The site presents two chemical problems side by side. Exposed aromatic rings need to be covered with nonpolar surface, while the charged groups and loop backbone around them need polar partners or continued access to water. The target is the small subunit of molybdopterin converting factor from Marinicella, and the binder is a nanobody, numbered sequentially along its chain rather than by an antibody scheme. Every structure and every effect on binding here comes from computation, not measurement.

Target sequence: MKITIEFYGKLKAEFSEHPIEWQSDAVTVNDIYHQLCKQHQKQPNTQVIKPIINDSFCDWQQVVNDGDVIGFFPPASGG

Starting nanobody, the first lead: QVQLQESGGGLVQAGGSLRLSCAASGSISGIDALGWYRQAPGKQRELVAVILGRAIDYADSVKGRFTISRDNAKNTVYLQMDSLRPEDTAVYYCNAQILSPDAEAYWGQGTQVTVSS

Predicted starting complex, target first:
């Protein structure tokens, strides 16, 4: 399947400033995120990062379909 | 630069309701995410509710009881808190995020919410 990946905020600098076209046989948003972390040599942070699918926040177990747009949102840290 | 001002906090009995307001003193046209966070004594600040575009999310502990909304004409974000519990006692902070690579965030001063049993 072919999907689009968007990273928000500080994740743009860690992964990509622009949307990524991603081709994978992965099943869930969690699987996609771990593939991206492995490719970019980053530790996964699913307890902090919030995933988005097609303009809606979702669970990490959300099933991904061809043409979906997956986003990763980092909440603000206390200052 | 955006300045945020919270209001609406106070003391309320368990089961009661409060509506928090967060007025922005500058333009929010460049703000990507608006949210409410809270910090109880001795605990870390946690996300309570967030709006990112049309997407809205809540902490599991408040789902079904709290509602975030925004009024763009008034540059204001709200948190309607219903069915309040003593564990909701915290300082509540408004937050605005610009989701650029430089990741700018703006915080209000906080408003105290105290829920008595």
């Amino acid at each position: 399947m072919k999907i689009t990946i968007e990273f928000y905020g500080k994740l743009k600098a860690e992964f990509s400033e622009h949307p990524i076209e991603w081709q994978s046989d992965a099943v869930t948003v969690n699987d996609i995120y771990h593939q991206l972390c492995k490719q970019h040599q980053k530790q996964p942070n699913t307890q902090v990062i919030k995933p988005i699918i097609n303009d809606s926040f979702c669970d990490w177990q959300q099933v991904v379909n061809d043409g979906d747009v997956i986003g990763f949102f980092p909440p603000a840290s206390g200052g | 630069q955006v300045q945020l001002q919270e209001s609406g906090g106070g003391l309320v009995q368990a089961g009661g309701s409060l509506r928090l307001s967060c007025a922005a003193s500058g333009s929010i046209s460049g703000i990507d995410a608006l949210g409410w966070y809270r910090q109880a004594p001795g605990k870390q600040r946690e996300l309570v509710a967030v709006i990112l575009g049309r997407a809205i999310d809540y902490a599991d502990s408040v789902k079904g009881r709290f509602t975030i909304s925004r009024d763009n004409a008034k540059n204001t974000v709200y948190l309607q808190m219903d069915s309040l519990r003593p564990e909701d006692t915290a300082v509540y902070y408004c937050n605005a995020q610009i989701l650029s690579p430089d990741a700018e965030a703006y915080w209000g001063q906080g408003t105290q919410v105290t829920v008595s049993s």

## Mutant 1: L52G

Compared with the current lead, L52G is predicted to bind far more weakly. The binder's L52, in CDR2, lies against three target rings: Y8, F57 and F73. With glycine there, no reliable complex emerges. Removing the side chain probably leaves this aromatic patch uncovered and frees the backbone to move.

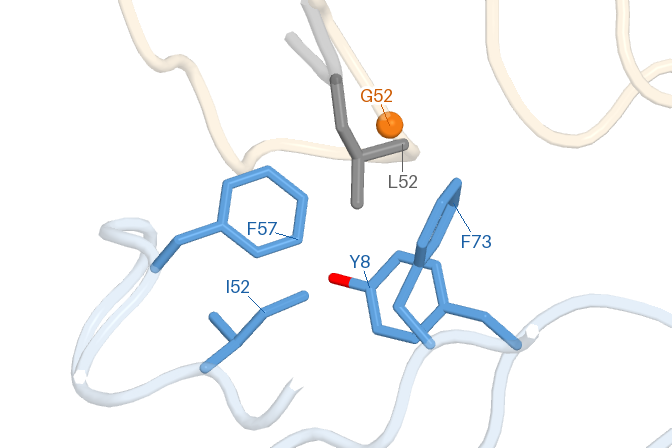
L52G beside target Y8, I52, F57 and F73, with the old side chain gray, the new one orange and target residues blue. The close-ups each come from a single predicted structure, whose polar contacts are dashed; the text goes by what most predictions agree on, which may be fewer bonds.

## Mutant 2: R54I

For R54I, the predicted affinity is essentially flat. The CDR2 arginine forms a salt bridge with target D55, which isoleucine only grazes, and binder L47 also loses contact with target K50. The ion pair seems to contribute little, perhaps because water already serves both charges well. The lead keeps R54.

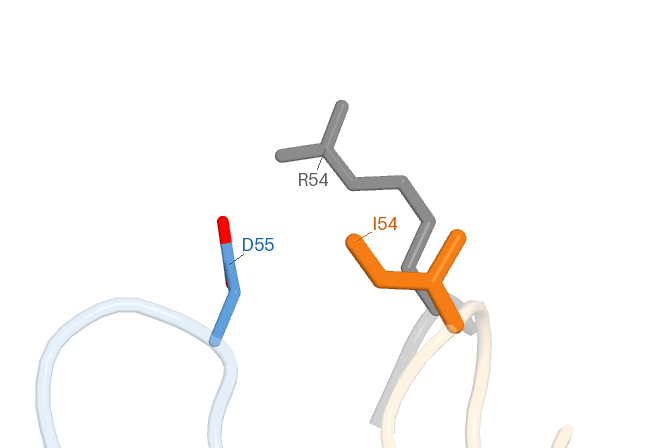
R54I beside target D55.

## Mutant 3: S100T

S100T, in CDR3, favors binding in the prediction and becomes the current lead. Serine brushes target G9 and K12, and threonine brushes G9 and K10. Such faint contacts do not explain the gain, though a β-branched side chain may help hold the loop in shape.

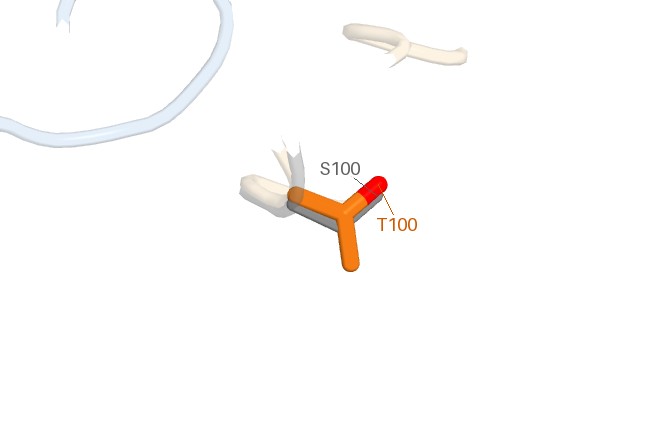
S100T, with no target residue close enough to be drawn.

## Mutant 4: A33I+A55L

With A33I+A55L, binding is expected to fall sharply. In the lead, A33 of CDR1 rests on target F73, and A55 of CDR2 on target S56 and F57. The mutant has no dependable binding geometry. Two larger side chains may crowd places where a methyl group already reaches the target, but their effects cannot be separated.

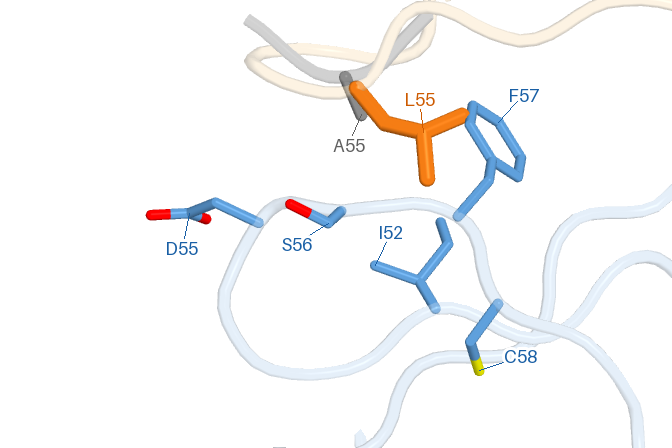
A55L, laid onto the earlier design's pose, near target I52, D55, S56 and F57.

## Mutant 5: A55K

A55K is predicted to be much weaker than the current lead. The lysine gives up alanine's contact with target S56, lies along I52, D55 and F57, and forms a salt bridge with D55. Across the interface, however, binder Q97 loses its contact with target F73 and its hydrogen bond to the P74 backbone. In this background, fitting the longer side chain may shift the binder at a cost the new ion pair cannot repay.

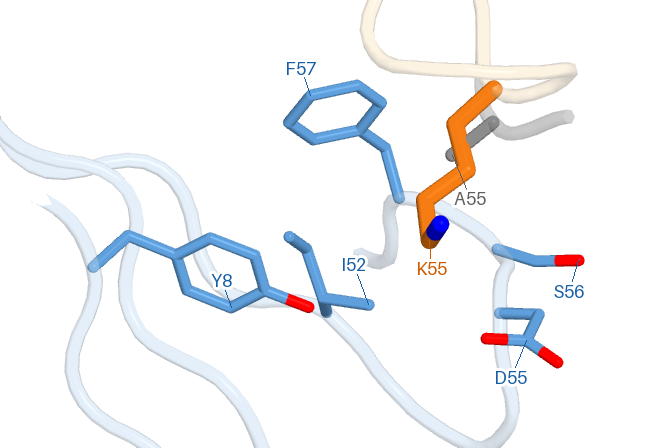
A55K near target Y8, I52, D55, S56 and F57.

## Mutant 6: Q97W

The computed affinity of Q97W is down by a large margin. This CDR3 glutamine sits against target F73 and A76 and hydrogen-bonds to the P74 backbone. Tryptophan can also donate a hydrogen bond, but the mutant gives no trustworthy complex. Its rigid ring system may not fit with the rest of the interface as it stands.

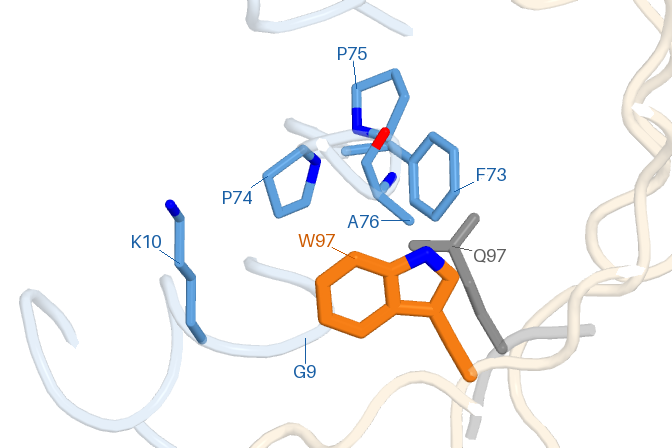
Q97W near target F73, P74, P75 and A76.

## Mutant 7: A55Y+D57R

A55Y+D57R, both in CDR2, strongly disfavors binding in the model. Binder A55 touches target S56 and F57, while binder D57 pairs with target K50 and lies against F57. The mutant's position on the target is uncertain. Arginine would put a positive charge beside a lysine, and tyrosine adds considerable bulk, so either could be responsible.

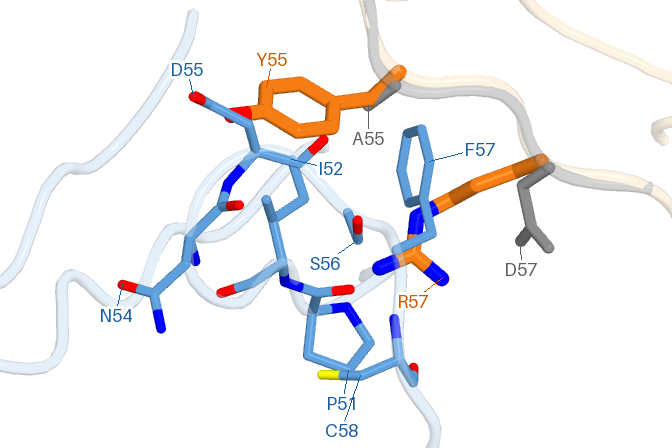
A55Y+D57R, laid onto the earlier design's pose, near target I52, D55, S56 and F57.

## Mutant 8: A33V+N95W+L99I

If A33V+N95W+L99I is applied, predicted binding drops steeply. In the lead, A33 meets target F73 and N95 of CDR3 just reaches target A76. Binder L99 covers Y8, G9 and F73 and makes a backbone-to-backbone hydrogen bond with G9. No convincing complex forms for the mutant. Two new β-branches and a large ring could each upset the fit, and none can be singled out.

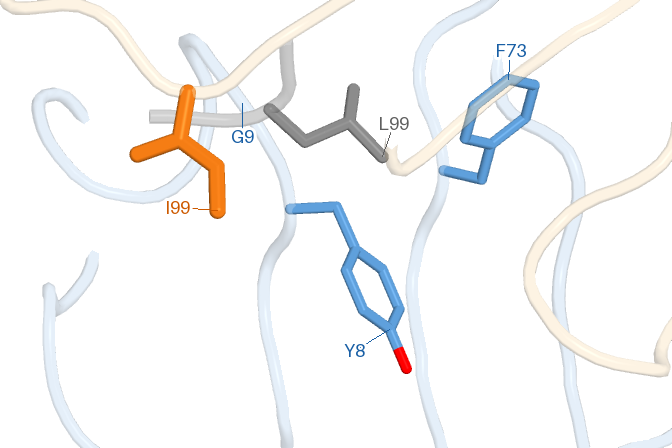
L99I, laid onto the earlier design's pose, beside target Y8, G9 and F73.

## Mutant 9: A55R

Against the current lead, A55R is computed to be far weaker. Arginine trades the contact with target S56 for I52 and D55, keeps F57, and hydrogen-bonds to the N54 backbone. Binder Q97 gains a hydrogen bond to the target's A76 backbone but comes off F73. That loss also occurs with A55K, suggesting that coverage of F73 matters more than extra polar contacts.

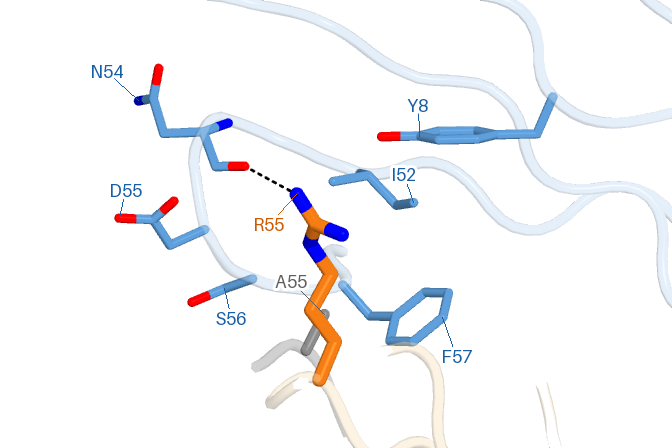
A55R near target I52, N54, D55, S56 and F57.

## Mutant 10: A55H

A55H shows a large fall in predicted affinity. An imidazole replaces the methyl group beside target S56 and F57, and the binder's placement becomes unreliable. With lysine, arginine and histidine all faring poorly alone, this version of the interface seems to have little room at binder position 55.

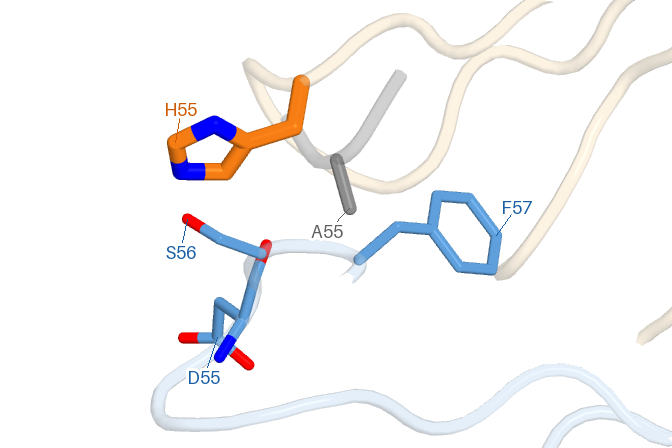
A55H beside target D55, S56 and F57.

## Mutant 11: A55R+A105D

A55R+A105D weighs heavily against binding in the prediction. R55 makes the same contacts as it does alone. In CDR3, A105 only grazes target A76, whereas aspartate lies against A76 and S77 and hydrogen-bonds to both the backbone and side chain of S77. Binder L99 gains contact with target P74, and W107 with S77 and G79.

In exchange, binder Y37 and Q97 lose their hydrogen bonds to the target's A76 and P74 backbone, and R45 leaves G78. Since A55R alone is already costly, this result says little about the aspartate.

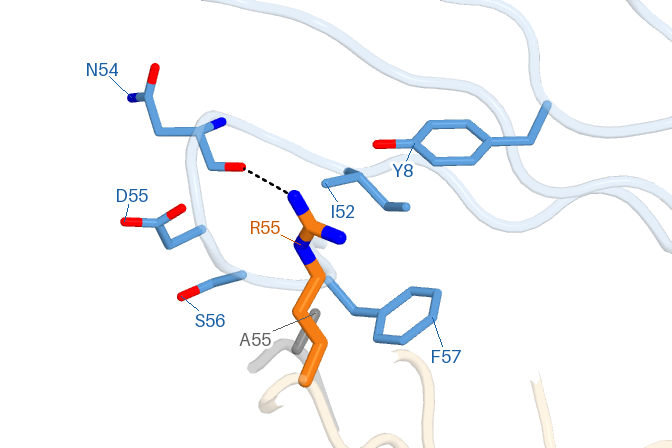
A55R near target I52, N54, D55, S56 and F57.

## Mutant 12: L52F+A55K+Q97W

With L52F+A55K+Q97W, binding is predicted to go up, and this mutant becomes the current lead. Binder F52 retains leucine's contacts with target Y8, F57 and F73 and adds I52. K55 lies along target I52, D55 and F57, now without a salt bridge. W97 preserves glutamine's contacts with F73 and A76 and the hydrogen bond to P74. Elsewhere, binder L99, A105 and W107 gain contacts along the target's P74 to S77 loop, while R45 leaves G78 and A103 leaves K10.

A55K and Q97W each cause a large predicted loss alone, so these effects are not additive. The larger side chains may together support a slightly different seating that keeps F73 covered. L52F is not tested alone, and the credit belongs to the set.

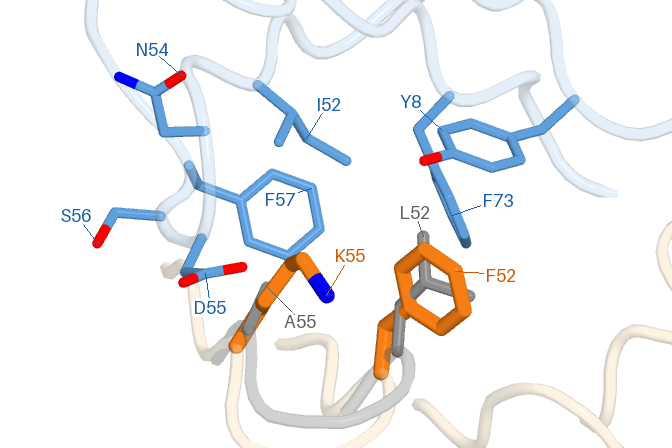
L52F+A55K near target Y8, I52, D55, F57 and F73.

## Mutant 13: A105Y

A105Y is modelled as much weaker than the current lead. Binder A105 now sits against target A76 and S77, with its backbone hydrogen-bonded to S77. Tyrosine yields no credible complex, plausibly because its ring is too large for so close an approach.

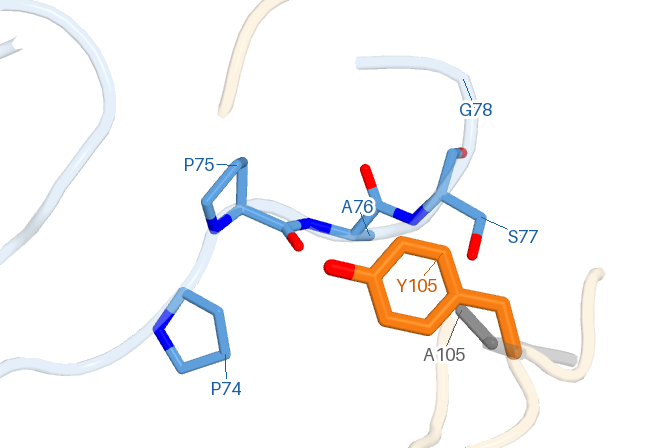
A105Y, laid onto the earlier design's pose, near target P75, A76, S77 and G78.

## Mutant 14: F52L+W97Q+E104P

For F52L+W97Q+E104P, the expected affinity is far lower. Two mutations remove the rings that cover the target's aromatic patch, and the third puts proline into CDR3 where glutamate brushes target S77. No binding mode is well defined. K55 is again paired with L52 and Q97, as in mutant 5, which supports the idea that it needs its aromatic partners. Proline may also distort the loop.

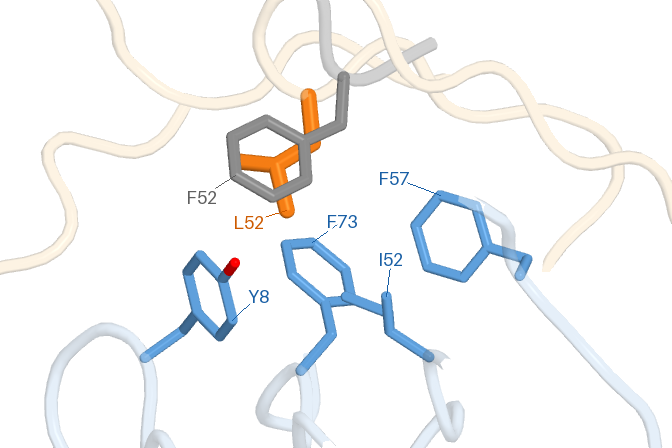
F52L beside target Y8, I52, F57 and F73.

## Mutant 15: D57Y+A105D

D57Y+A105D is predicted to favor binding and becomes the current lead. Binder Y57 replaces the salt bridge to target K50 with a hydrogen bond and lies against both K50 and F57, although binder V50 loses contact with F57. Tyrosine suits this spot chemically, offering a ring for the lysine's hydrocarbon stem and a hydroxyl for its amine.

Binder D105 keeps the contacts with target A76 and S77 and hydrogen-bonds to both the backbone and side chain of S77. A compact acceptor is a natural partner for a serine loop, but the share each mutation contributes is unknown.

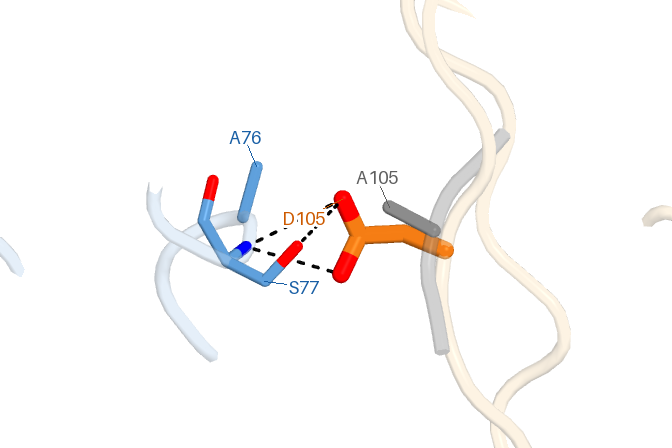
A105D beside target A76 and S77.

## Mutant 16: W97L+P101R

If W97L+P101R is introduced, predicted binding goes down. Leucine still touches target F73 but loses A76 and cannot donate tryptophan's hydrogen bond to P74. In CDR3, proline rests on target K12 and E17, whereas arginine only skims G9, K10, A13 and E17. Binder V50 regains target F57, but L99 loses F73 and its hydrogen bond to G9, and Y37 loses its hydrogen bond to A76. The pair appears to loosen the interface well beyond the mutated positions.

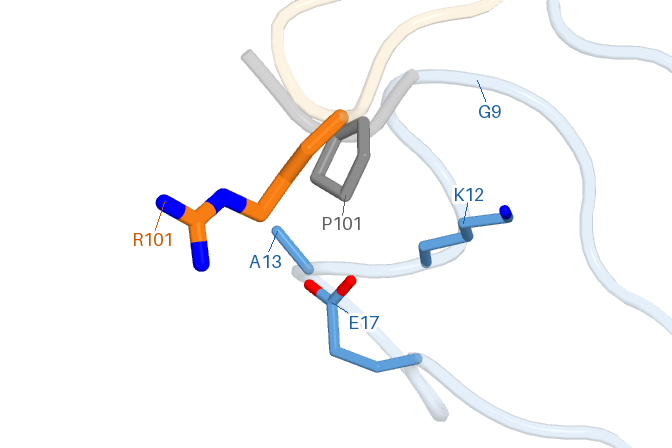
P101R near target G9, K12, A13 and E17.

## Mutant 17: P101I

P101I and the current lead are predicted to bind about equally, and the lead keeps proline. Isoleucine swaps the contacts with target K12 and E17 for glancing ones with G9, K10 and K12, and binder W97 loses its hydrogen bond to P74. Neither loss seems critical. This hints that W97L drives the decline in mutant 16, though arginine at 101 may behave differently from isoleucine.

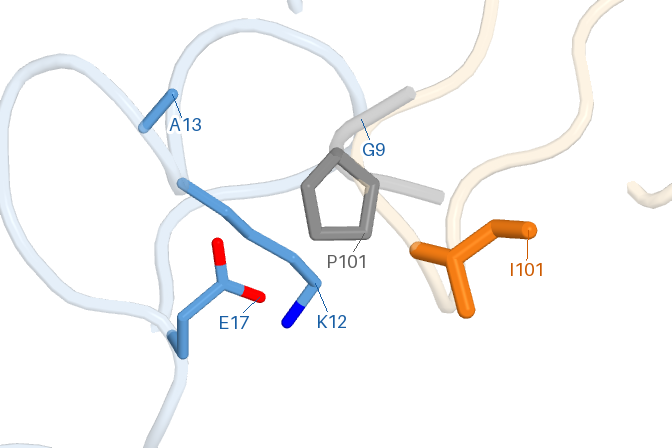
P101I near target G9, K12, A13 and E17.

## What the target asks of a binder

The best design is mutant 15, carrying L52F+A55K+D57Y+Q97W+S100T+A105D. It is predicted to bind far better than the starting nanobody, and its interface is modelled with confidence.

Final sequence: QVQLQESGGGLVQAGGSLRLSCAASGSISGIDALGWYRQAPGKQRELVAVIFGRKIYYADSVKGRFTISRDNAKNTVYLQMDSLRPEDTAVYYCNAWILTPDAEDYWGQGTQVTVSS

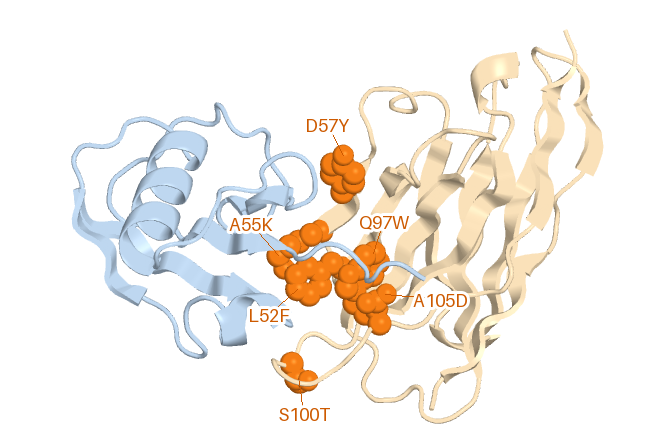
The whole final complex, with the target pale blue, the binder pale orange and the side chains that differ from the start as orange spheres.

The predictions favor thorough nonpolar coverage of target Y8, F57 and F73. Binder F52 and W97 provide large rings, supported by L99 and the small A33, while K55 lies along target I52, D55 and F57. Positions 52, 55 and 97 are best treated as a unit. Around this core, the favored design places tyrosine at 57 against target K50, threonine at 100, and aspartate at 105 beside target S77. Binder Y37, L99 and W107 add hydrogen bonds to the target's backbone. Positions 54 and 101 look less demanding, since each accepts isoleucine.

The predictions argue against stripping the side chain from 52, enlarging 55 or 97 in isolation, or putting a bulky ring at 105. Larger residues at 33 and arginine at 57 are also suspect, though they appear only in combinations. Throughout, fit over the aromatic patch seems to count for more than any single salt bridge.